The target is a HIT family protein from Actinomycetes; the sequence shown may be one domain of it.

Target sequence: MDVIHDVPAQAECVFCEIIAGRAPAAVVREWPEVIAIRPLHPVTPGHTLVIPHAHVADVGTDPAVSARTMAAAAQLAGELASANVITSRGAAATQTVRHLHLHVVPRRRGDGLPLPWTPQRTARQTGGTR

Starting binder, the first working design: QLSSDEALRRAKRVKRLLLQQYYEDGRPDEGEQAAEERERVVEEQLEIFLRRVIRELPDDIEELRRRFEEYGIDRALAELVLRVFREVKR

This is the structural model for those sequences.
């Protein structure tokens, strides 16, 4: 067999493709080395993903890239009354796309989204029928 | 200056990337309603992309259709491509 994978050795990275302009995304803001986009299914109004141009796997891979990415995320979070900034490293932390991304999640009292130290709810609805 | 071949390769690729983006963290078991919402969201984004790409294609829908099987274009994607083609080339 002389046919090998004819796509890039890495799995195609959706965030690299968005940054290169080859895949669609709703861009919220840009910095020289970072982009903020809206996720396809936001968990709260105003939820954004903050993503470095550099393809690094996660927050622990290159601290300098992580620091610049966090600086951009902090600017967005600082414009919100309440927010969480969340990033995951590894499958046990539920990371699927292996390109660093920080969730900036606007929060409101009673919005029902669990955190590791809050009571765990299985329903994702807020204000809906119970 | 896009060929039908390149357009179809890009369409398949973008659909795969949109699914990757939809599940950027986690892949929870989903019920029928969640799967329908995912399909709707992915299709909307894919249509936006397709409108740009198809605008650059020759006005030859039959040539495009003949290439679907060669490039492994699934039925749902094929239907979307043809619908967008008719709308764009009108």
């Amino acid at each position: 067999m002389d046919v090998i994978h004819d796509v890039p050795a890495q799995a195609e990275c959706v965030f690299c493709e968005i940054i290169a302009g080859r895949a669609p995304a709703a861009v919220v803001r840009e910095w020289p080395e970072v982009i903020a986009i809206r996720p396809l299914h936001p968990v709260t109004p105003g939820h954004t993903l903050v993503i470095p141009h550099a393809h690094v796997a996660d927050v622990g891979t290159d601290p300098a890239v992580s620091a610049r990415t966090m600086a951009a995320a902090a600017q967005l979070a600082g414009e919100l009354a309440s927010a969480n900034v969340i990033t995951s490293r590894g499958a046990a932390a539920t990371q699927t796309v292996r390109h660093l991304h920080l969730h900036v999640v606007p929060r409101r009292r009673g919005d029902g989204l669990p955190l590791p130290w809050t009571p765990q709810r299985t329903a994702r609805q807020t204000g809906g029928t119970r | 200056q896009l060929s039908s071949d390149e357009a179809l390769r890009r369409a398949k690729r973008v659909k795969r990337l949109l699914l990757q983006q939809y599940y950027e963290d986690g892949r929870p078991d989903e019920g029928e309603q969640a799967a329908e919402e995912r399909e709707r969201v992915v299709e909307e984004q894919l249509e936006i992309f397709l409108r740009r790409v198809i605008r650059e294609l020759p006005d030859d829908i039959e040539e495009l259709r003949r290439r679907f099987e060669e490039y492994g274009i699934d039925r749902a994607l094929a239907e979307l491509v043809l619908r967008v083609f008719r709308e764009v080339k009108r």

Nothing here was measured: the structures, and every effect on binding, are a model's predictions.

The first variant changes leucine 17 to tyrosine. The binder's Leu17, on its first helix, packs against the target's Glu12, Val14 and Glu17. Of the two, the working design is predicted to be the better binder by a wide margin, and it stands. The model cannot settle where Tyr17 sits. Probably the larger, partly polar ring does not fit a space that leucine fills.

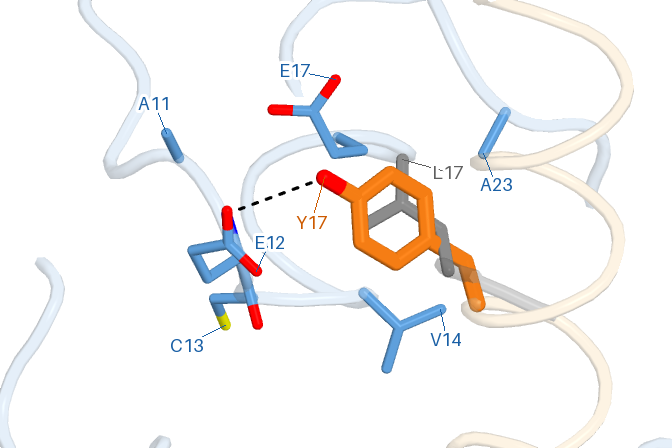
Leucine 17 to tyrosine, with the old side chain in gray, the new one in orange and target residues in blue, among them Glu12, Val14 and Glu17. Throughout, dashed lines are the polar contacts of just the one model drawn; the text counts only contacts that most of the models share.

The next edit is arginine 27 to isoleucine, in the loop between the binder's helices, where Arg27 has no steady contact with the target. With Ile27, the binder is predicted to hold the target more firmly, and the edit is carried forward. Ile27 makes no steady contact either. Nearby, the binder's Glu24 gains a hydrogen bond to the target's His101, while backbone-to-backbone bonds from Glu24 and Gly26 to the target's Thr94, Thr96 and Val97 disappear. These contacts do not explain the gain.

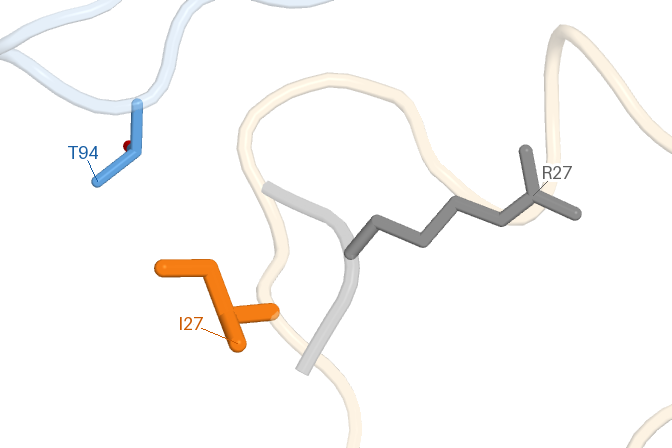
Arginine 27 to isoleucine, with the target's Thr94.

Two edits come together next: tyrosine 22 to leucine and glycine 26 to tryptophan. The binder's Tyr22, on helix 1, packs on the target's Leu40 and His41; Gly26, in the loop, just grazes Thr94. As long as both edits are included, the binder is expected to underperform the working design badly, so neither is kept. Leu22 still meets Leu40 but loses His41, and Trp26 lies against the target's Val43. Leucine lacks the aromatic ring that suits a histidine, which may matter, but the bulky Trp26 could be equally at fault.

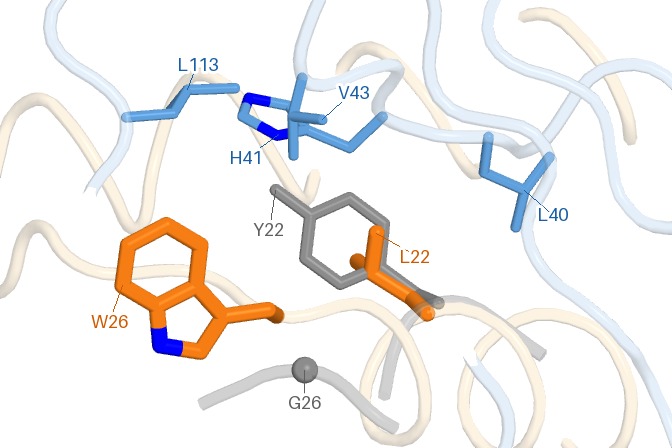
Tyrosine 22 to leucine and glycine 26 to tryptophan, with the target's Leu40, His41 and Val43.

Another variant pairs arginine 13 to methionine with glutamate 24 to tryptophan. On helix 1, the binder's Arg13 forms a salt bridge with the target's Glu17, though the target's Arg22, of like charge, is close. In the loop, Glu24 packs on Val97, bonds to His101 and reaches Thr96 through its backbone. It would seem that the pair leaves predicted affinity for the target much lower, and the working design is unchanged. Neither new side chain is placed with confidence. Methionine cannot replace arginine's charge opposite Glu17, but the two edits' shares in the loss are unknown.

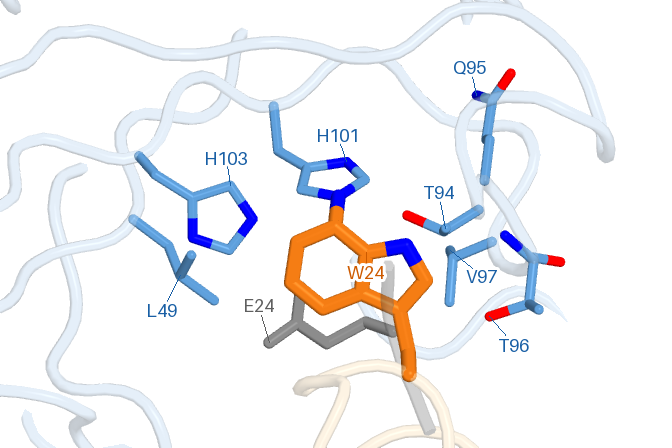
Glutamate 24 to tryptophan, with target residues including Thr96, Val97 and His101.

Tyrosine 23 to phenylalanine is now combined with aspartate 25 to serine. The binder's Tyr23, at the end of helix 1, bonds to the target's Thr96 through its backbone; Asp25, in the loop, hydrogen-bonds to His103. The two edits render the binder less potent, by prediction, at binding the target, and are dropped. Phe23 only brushes Thr96, and Ser25 has just a light touch on His41. Serine lacks the negative charge that suits a histidine-rich surface, a plausible cause, though the edits were not separated.

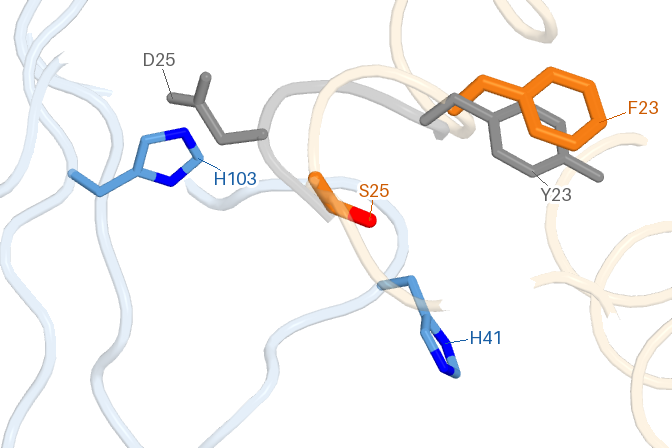
Aspartate 25 to serine and tyrosine 23 to phenylalanine, the old binder laid onto the new pose, with the target's His41 and His103.

Next, glutamate 24 alone becomes threonine, giving up the position described above: packing on the target's Val97, a bond to His101 and a backbone bond to Thr96. Carrying Thr24, the binder is, in relation to the working design, predicted to be about unchanged in binding, and the edit is not adopted. Thr24 packs on Val97 and His101. Elsewhere, the side chains of Arg13 and Asp25 gain hydrogen bonds to the target's backbone, at Ala11 and Thr96, which may offset the polar contacts lost.

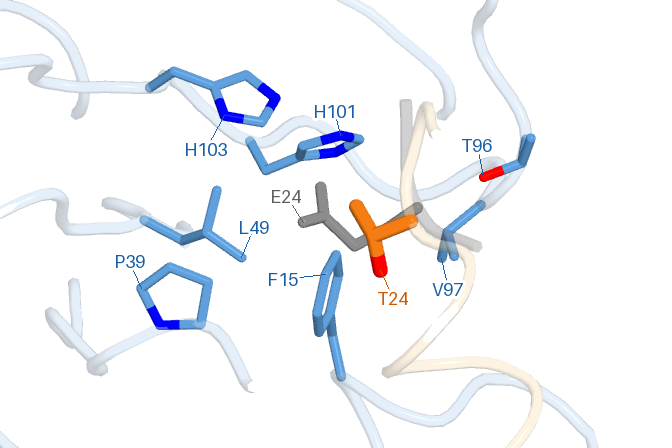
Glutamate 24 to threonine, with target residues including Thr96, Val97 and His101.

The same threonine at 24 returns with a second edit, tyrosine 22 to threonine, at the residue that packs on the target's Leu40 and His41. Of the two, the working design is again the better predicted binder, and by a large margin; it stays. Thr22 hardly reaches Leu40, while Thr24 packs on Phe15, Val97 and His101. Since threonine at 24 was about neutral alone, suspicion falls on position 22, where a small side chain replaces a broad aromatic one.

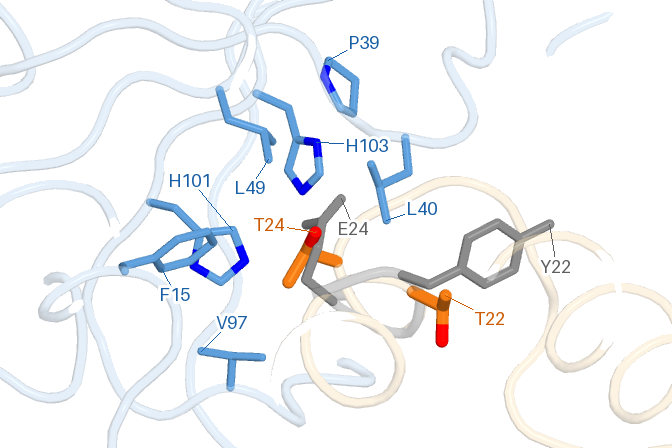
Glutamate 24 and tyrosine 22, both to threonine, with target residues including Leu40, His41's neighbor Leu49, Val97 and His101.

Now aspartate 25 is edited alone, to asparagine. In the working design its side chain hydrogen-bonds to the target's His103. With Asn25, the binder is predicted to hold the target less firmly, so Asp25 remains. Asparagine makes only slight contact with His41, His47 and His103. It is nearly the same size as aspartate but uncharged, so the loss probably reflects the missing negative charge beside these histidines, a reading that also fits serine.

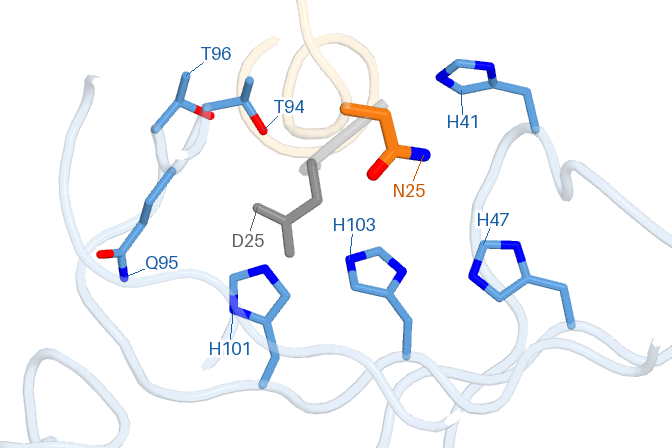
Aspartate 25 to asparagine, with target residues including His41, His47 and His103.

Tyrosine 23 to aspartate is joined by glutamine 45 to methionine. The binder's Tyr23 offers a backbone bond to the target's Thr96; Gln45, on helix 2, packs on Leu40. As long as both are included, the binder is expected to outbind the working design, and both are carried forward. Asp23 has no steady contact, whereas Met45 packs on Pro24, Ala25 and Leu40. A flexible, nonpolar side chain suits that greasy patch, a likely contribution, though Asp23 was never tested apart from it.

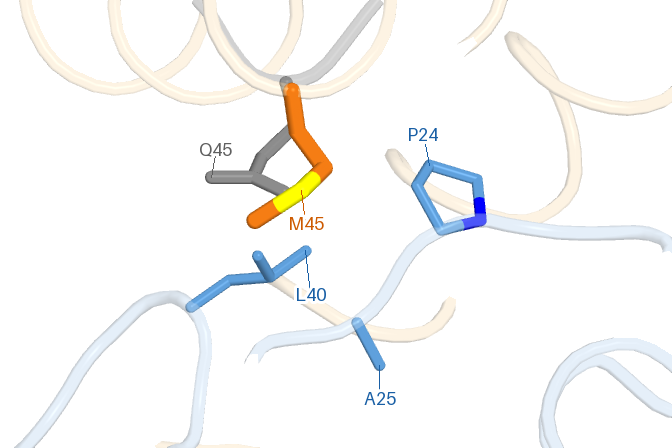
Glutamine 45 to methionine, with the target's Pro24, Ala25 and Leu40.

The following edit is glutamine 21 to tyrosine, on helix 1, where Gln21 packs on the target's Val14, Phe15 and Leu40. It would seem that Tyr21 leaves predicted affinity about where it was, and the working design keeps glutamine. The new ring spreads over Val14, Phe15, Ile18, Ala25, Ile37, Pro39 and Leu40, and its hydroxyl bonds to the backbone of Arg38. Meanwhile Glu24 loses its hydrogen bonds to Thr96, which may cancel the gain.

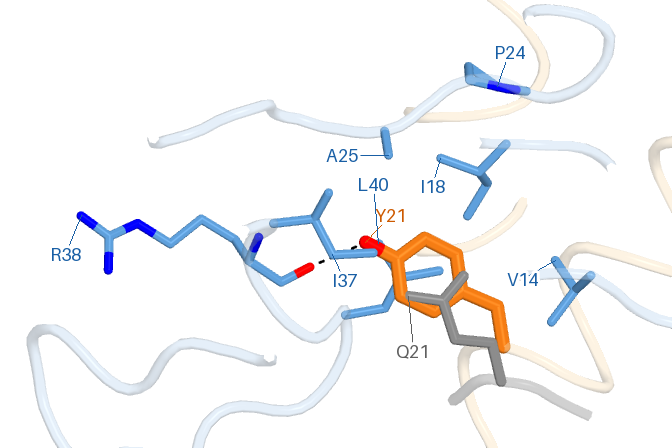
Glutamine 21 to tyrosine, with target residues including Val14, Ile37, Arg38 and Leu40.

Position 17 comes up again, this time as leucine 17 to isoleucine. Leu17 still packs on the target's Glu12, Val14 and Glu17. The edit renders the binder, by prediction, far less potent at binding the target, and leucine stays. Ile17 keeps Val14 and Glu17 but loses Glu12. Isoleucine is as greasy as leucine and differs only in its branching, so shape seems to matter here, as tyrosine's poor showing also suggests.

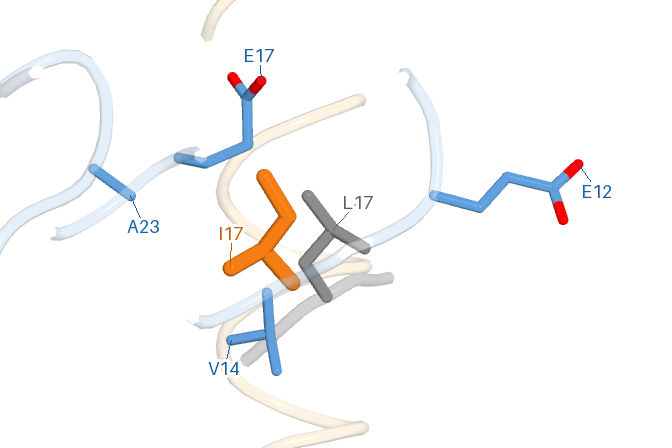
Leucine 17 to isoleucine, with the target's Glu12, Val14, Glu17 and Ala23.

Two helix 1 edits follow together: leucine 18 to phenylalanine and glutamine 21 to leucine. The binder's Leu18 packs on the target's Pro24 and Leu40, and Gln21 on Val14, Phe15 and Leu40. Carrying both, the binder is, in relation to the working design, predicted to be about unchanged in binding; neither edit is kept. Phe18 adds Val14 to its contacts, and Leu21 touches the same residues as glutamine did. This nonpolar surface apparently accepts either set of side chains.

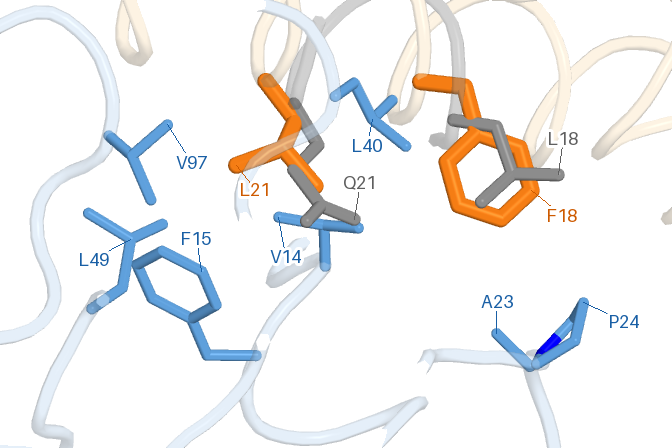
Glutamine 21 to leucine and leucine 18 to phenylalanine, with target residues including Val14, Phe15, Pro24 and Leu40.

Glutamate 39 to glutamine is an edit on helix 2, at a residue with no steady contact with the target. Of the two, neither is predicted to be clearly the better binder, and the working design stays as it is. Gln39 makes no steady contact either. The binder's Asp29 loses a hydrogen bond to the target's His41, apparently at little cost. A position this far from the target would be expected to matter little.

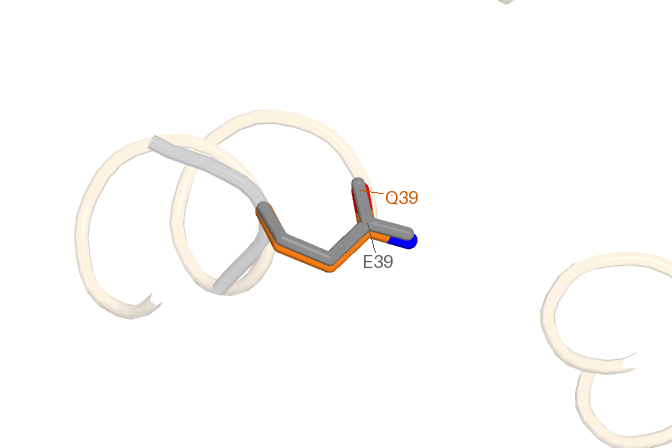
Glutamate 39 to glutamine, with no target residue close enough to be drawn.

Valine 14 to isoleucine now accompanies glutamine 21 to leucine. The binder's Val14, on helix 1, lies at the fringe of the target's Arg22 and Pro24; Gln21 packs on Val14, Phe15 and Leu40. With both edits, the binder is predicted to hold the target about as firmly as before, and they are set aside. Ile14 packs on Ala23, and Leu21 keeps glutamine's contacts. Both changes are modest in size, which may be why so little shifts.

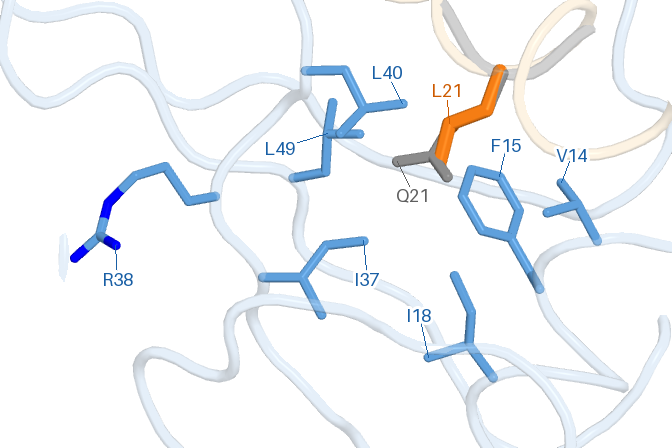
Glutamine 21 to leucine, with target residues including Val14, Phe15, Arg38 and Leu40.

Two edits already seen singly are now combined: glutamine 21 to tyrosine and glutamate 24 to threonine. Gln21 packs as before, and Glu24 has hydrogen bonds to the target's Thr96, Val97 and His101. As long as both are included, the binder is expected to outbind the working design, and both are carried forward. Tyr21 again spreads widely, from Val14 to Leu40, and bonds to the backbone of Arg38; Thr24 packs on Val97 and His101. Each edit was about neutral alone, threonine in an earlier background, and the contacts do not show why the pair does better.

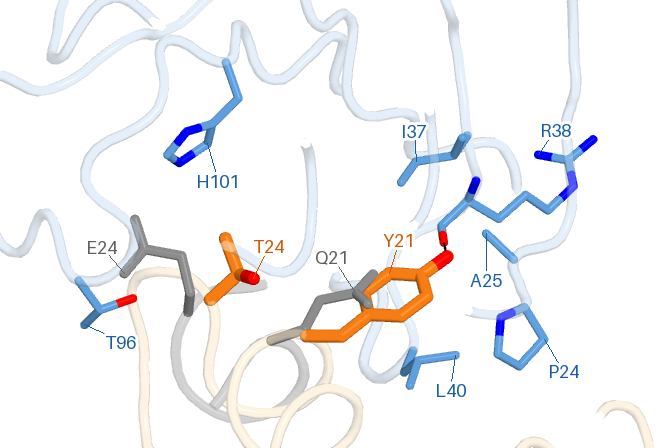
Glutamine 21 to tyrosine and glutamate 24 to threonine, with target residues including Ala25, Arg38, Leu40 and His101.

Tyrosine 22 to tryptophan is next, together with phenylalanine 49 to arginine. Tyr22 packs on the target's Leu40 and His41, and Phe49, on helix 2, on Pro24. It would seem that the pair leaves predicted affinity much lower, and both original residues stay. Neither new side chain has a reliable position. Arginine puts a charge where an aromatic ring met a proline, a plausible fault, but tryptophan's extra bulk may share it.

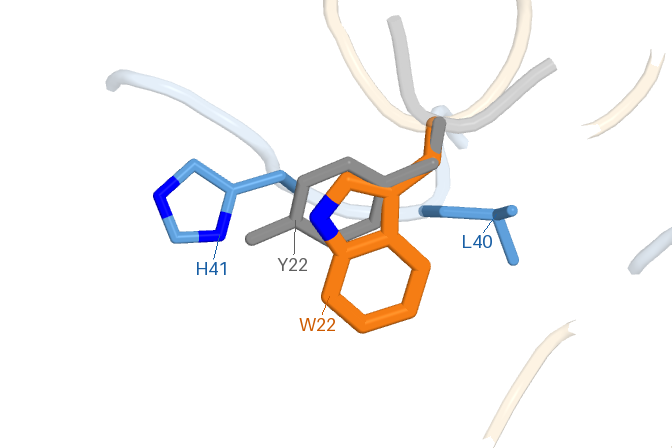
Tyrosine 22 to tryptophan, with the target's Leu40 and His41.

Another variant returns threonine 24 to glutamate and changes methionine 45 to phenylalanine. Thr24 packs on the target's Val97 and His101, and Met45 on Pro24, Ala25 and Leu40. The two edits render the binder, by prediction, far less potent at binding the target, and are rejected. Glu24 bonds to His101 and His103, and Phe45 adds Ala26, yet Gln20 loses its bond to the backbone of Glu12. Phenylalanine's rigid ring may disturb its surroundings, but the edits cannot be told apart.

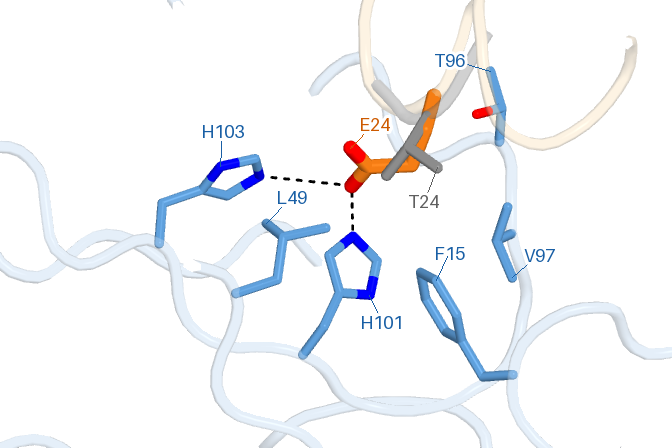
Threonine 24 to glutamate, with target residues including Val97, His101 and His103.

The last variant joins leucine 18 to alanine with valine 41 to threonine. The binder's Leu18 packs on the target's Pro24, and Val41, on helix 2, on Leu40. Carrying both, the binder is, in relation to the working design, predicted to be severely impaired in binding, and neither is kept. Ala18 just grazes Leu40, while Thr41 still packs there. Alanine is probably too small to cover Pro24, though threonine's polarity may add to the loss.

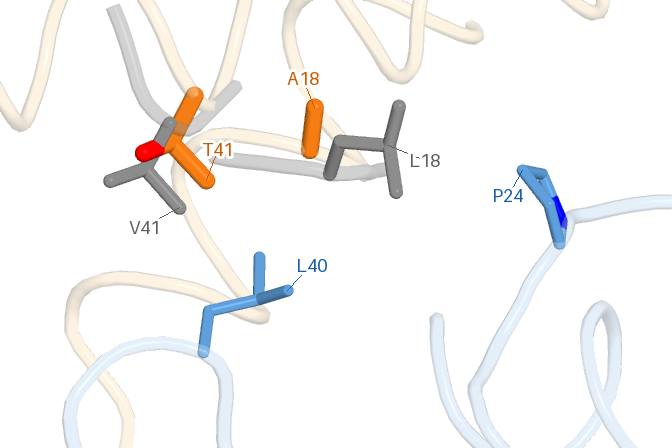
Leucine 18 to alanine and valine 41 to threonine, with the target's Pro24 and Leu40.

The overall best is therefore the working design with Tyr21, Asp23, Thr24, Ile27 and Met45, predicted to bind far better than the start: QLSSDEALRRAKRVKRLLLQYYDTDGIPDEGEQAAEERERVVEEMLEIFLRRVIRELPDDIEELRRRFEEYGIDRALAELVLRVFREVKR

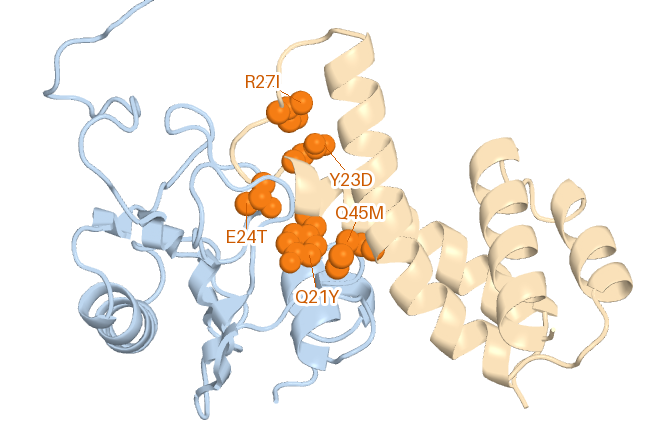
The whole final complex, target in pale blue and binder in pale orange, with the side chains that differ from the start as orange spheres.

What this target wants, as far as the predictions go, is a greasy helical face flanked by well-placed charge. They favor leucine at 17, where both tyrosine and isoleucine cost much. At 18 they favor a sizeable nonpolar residue against Pro24: phenylalanine was tolerated beside another edit, while alanine belonged to a failing pair. Tyrosine at 22 looks important for Leu40 and His41, since leucine, threonine and tryptophan all appeared in much weaker variants, though never alone. Position 21 is forgiving; its tyrosine helped only alongside Thr24. Methionine at 45 suits the patch of Pro24, Ala25 and Leu40, with the credit shared with Asp23.

Near the target's histidines, the predictions favor a negative charge at 25: asparagine alone was worse, and so was serine in a pair. Arg13 and Arg16 face the acidic Glu17 and Glu12, a sensible match, though Arg13 was replaced only in a pair and Arg16 never. Best avoided are tryptophan in the loop at 24 or 26 and arginine at 49, with the caution that each was tried only in company. Finally, a residue without target contacts can still count, as isoleucine at 27 did, for reasons the contacts leave open.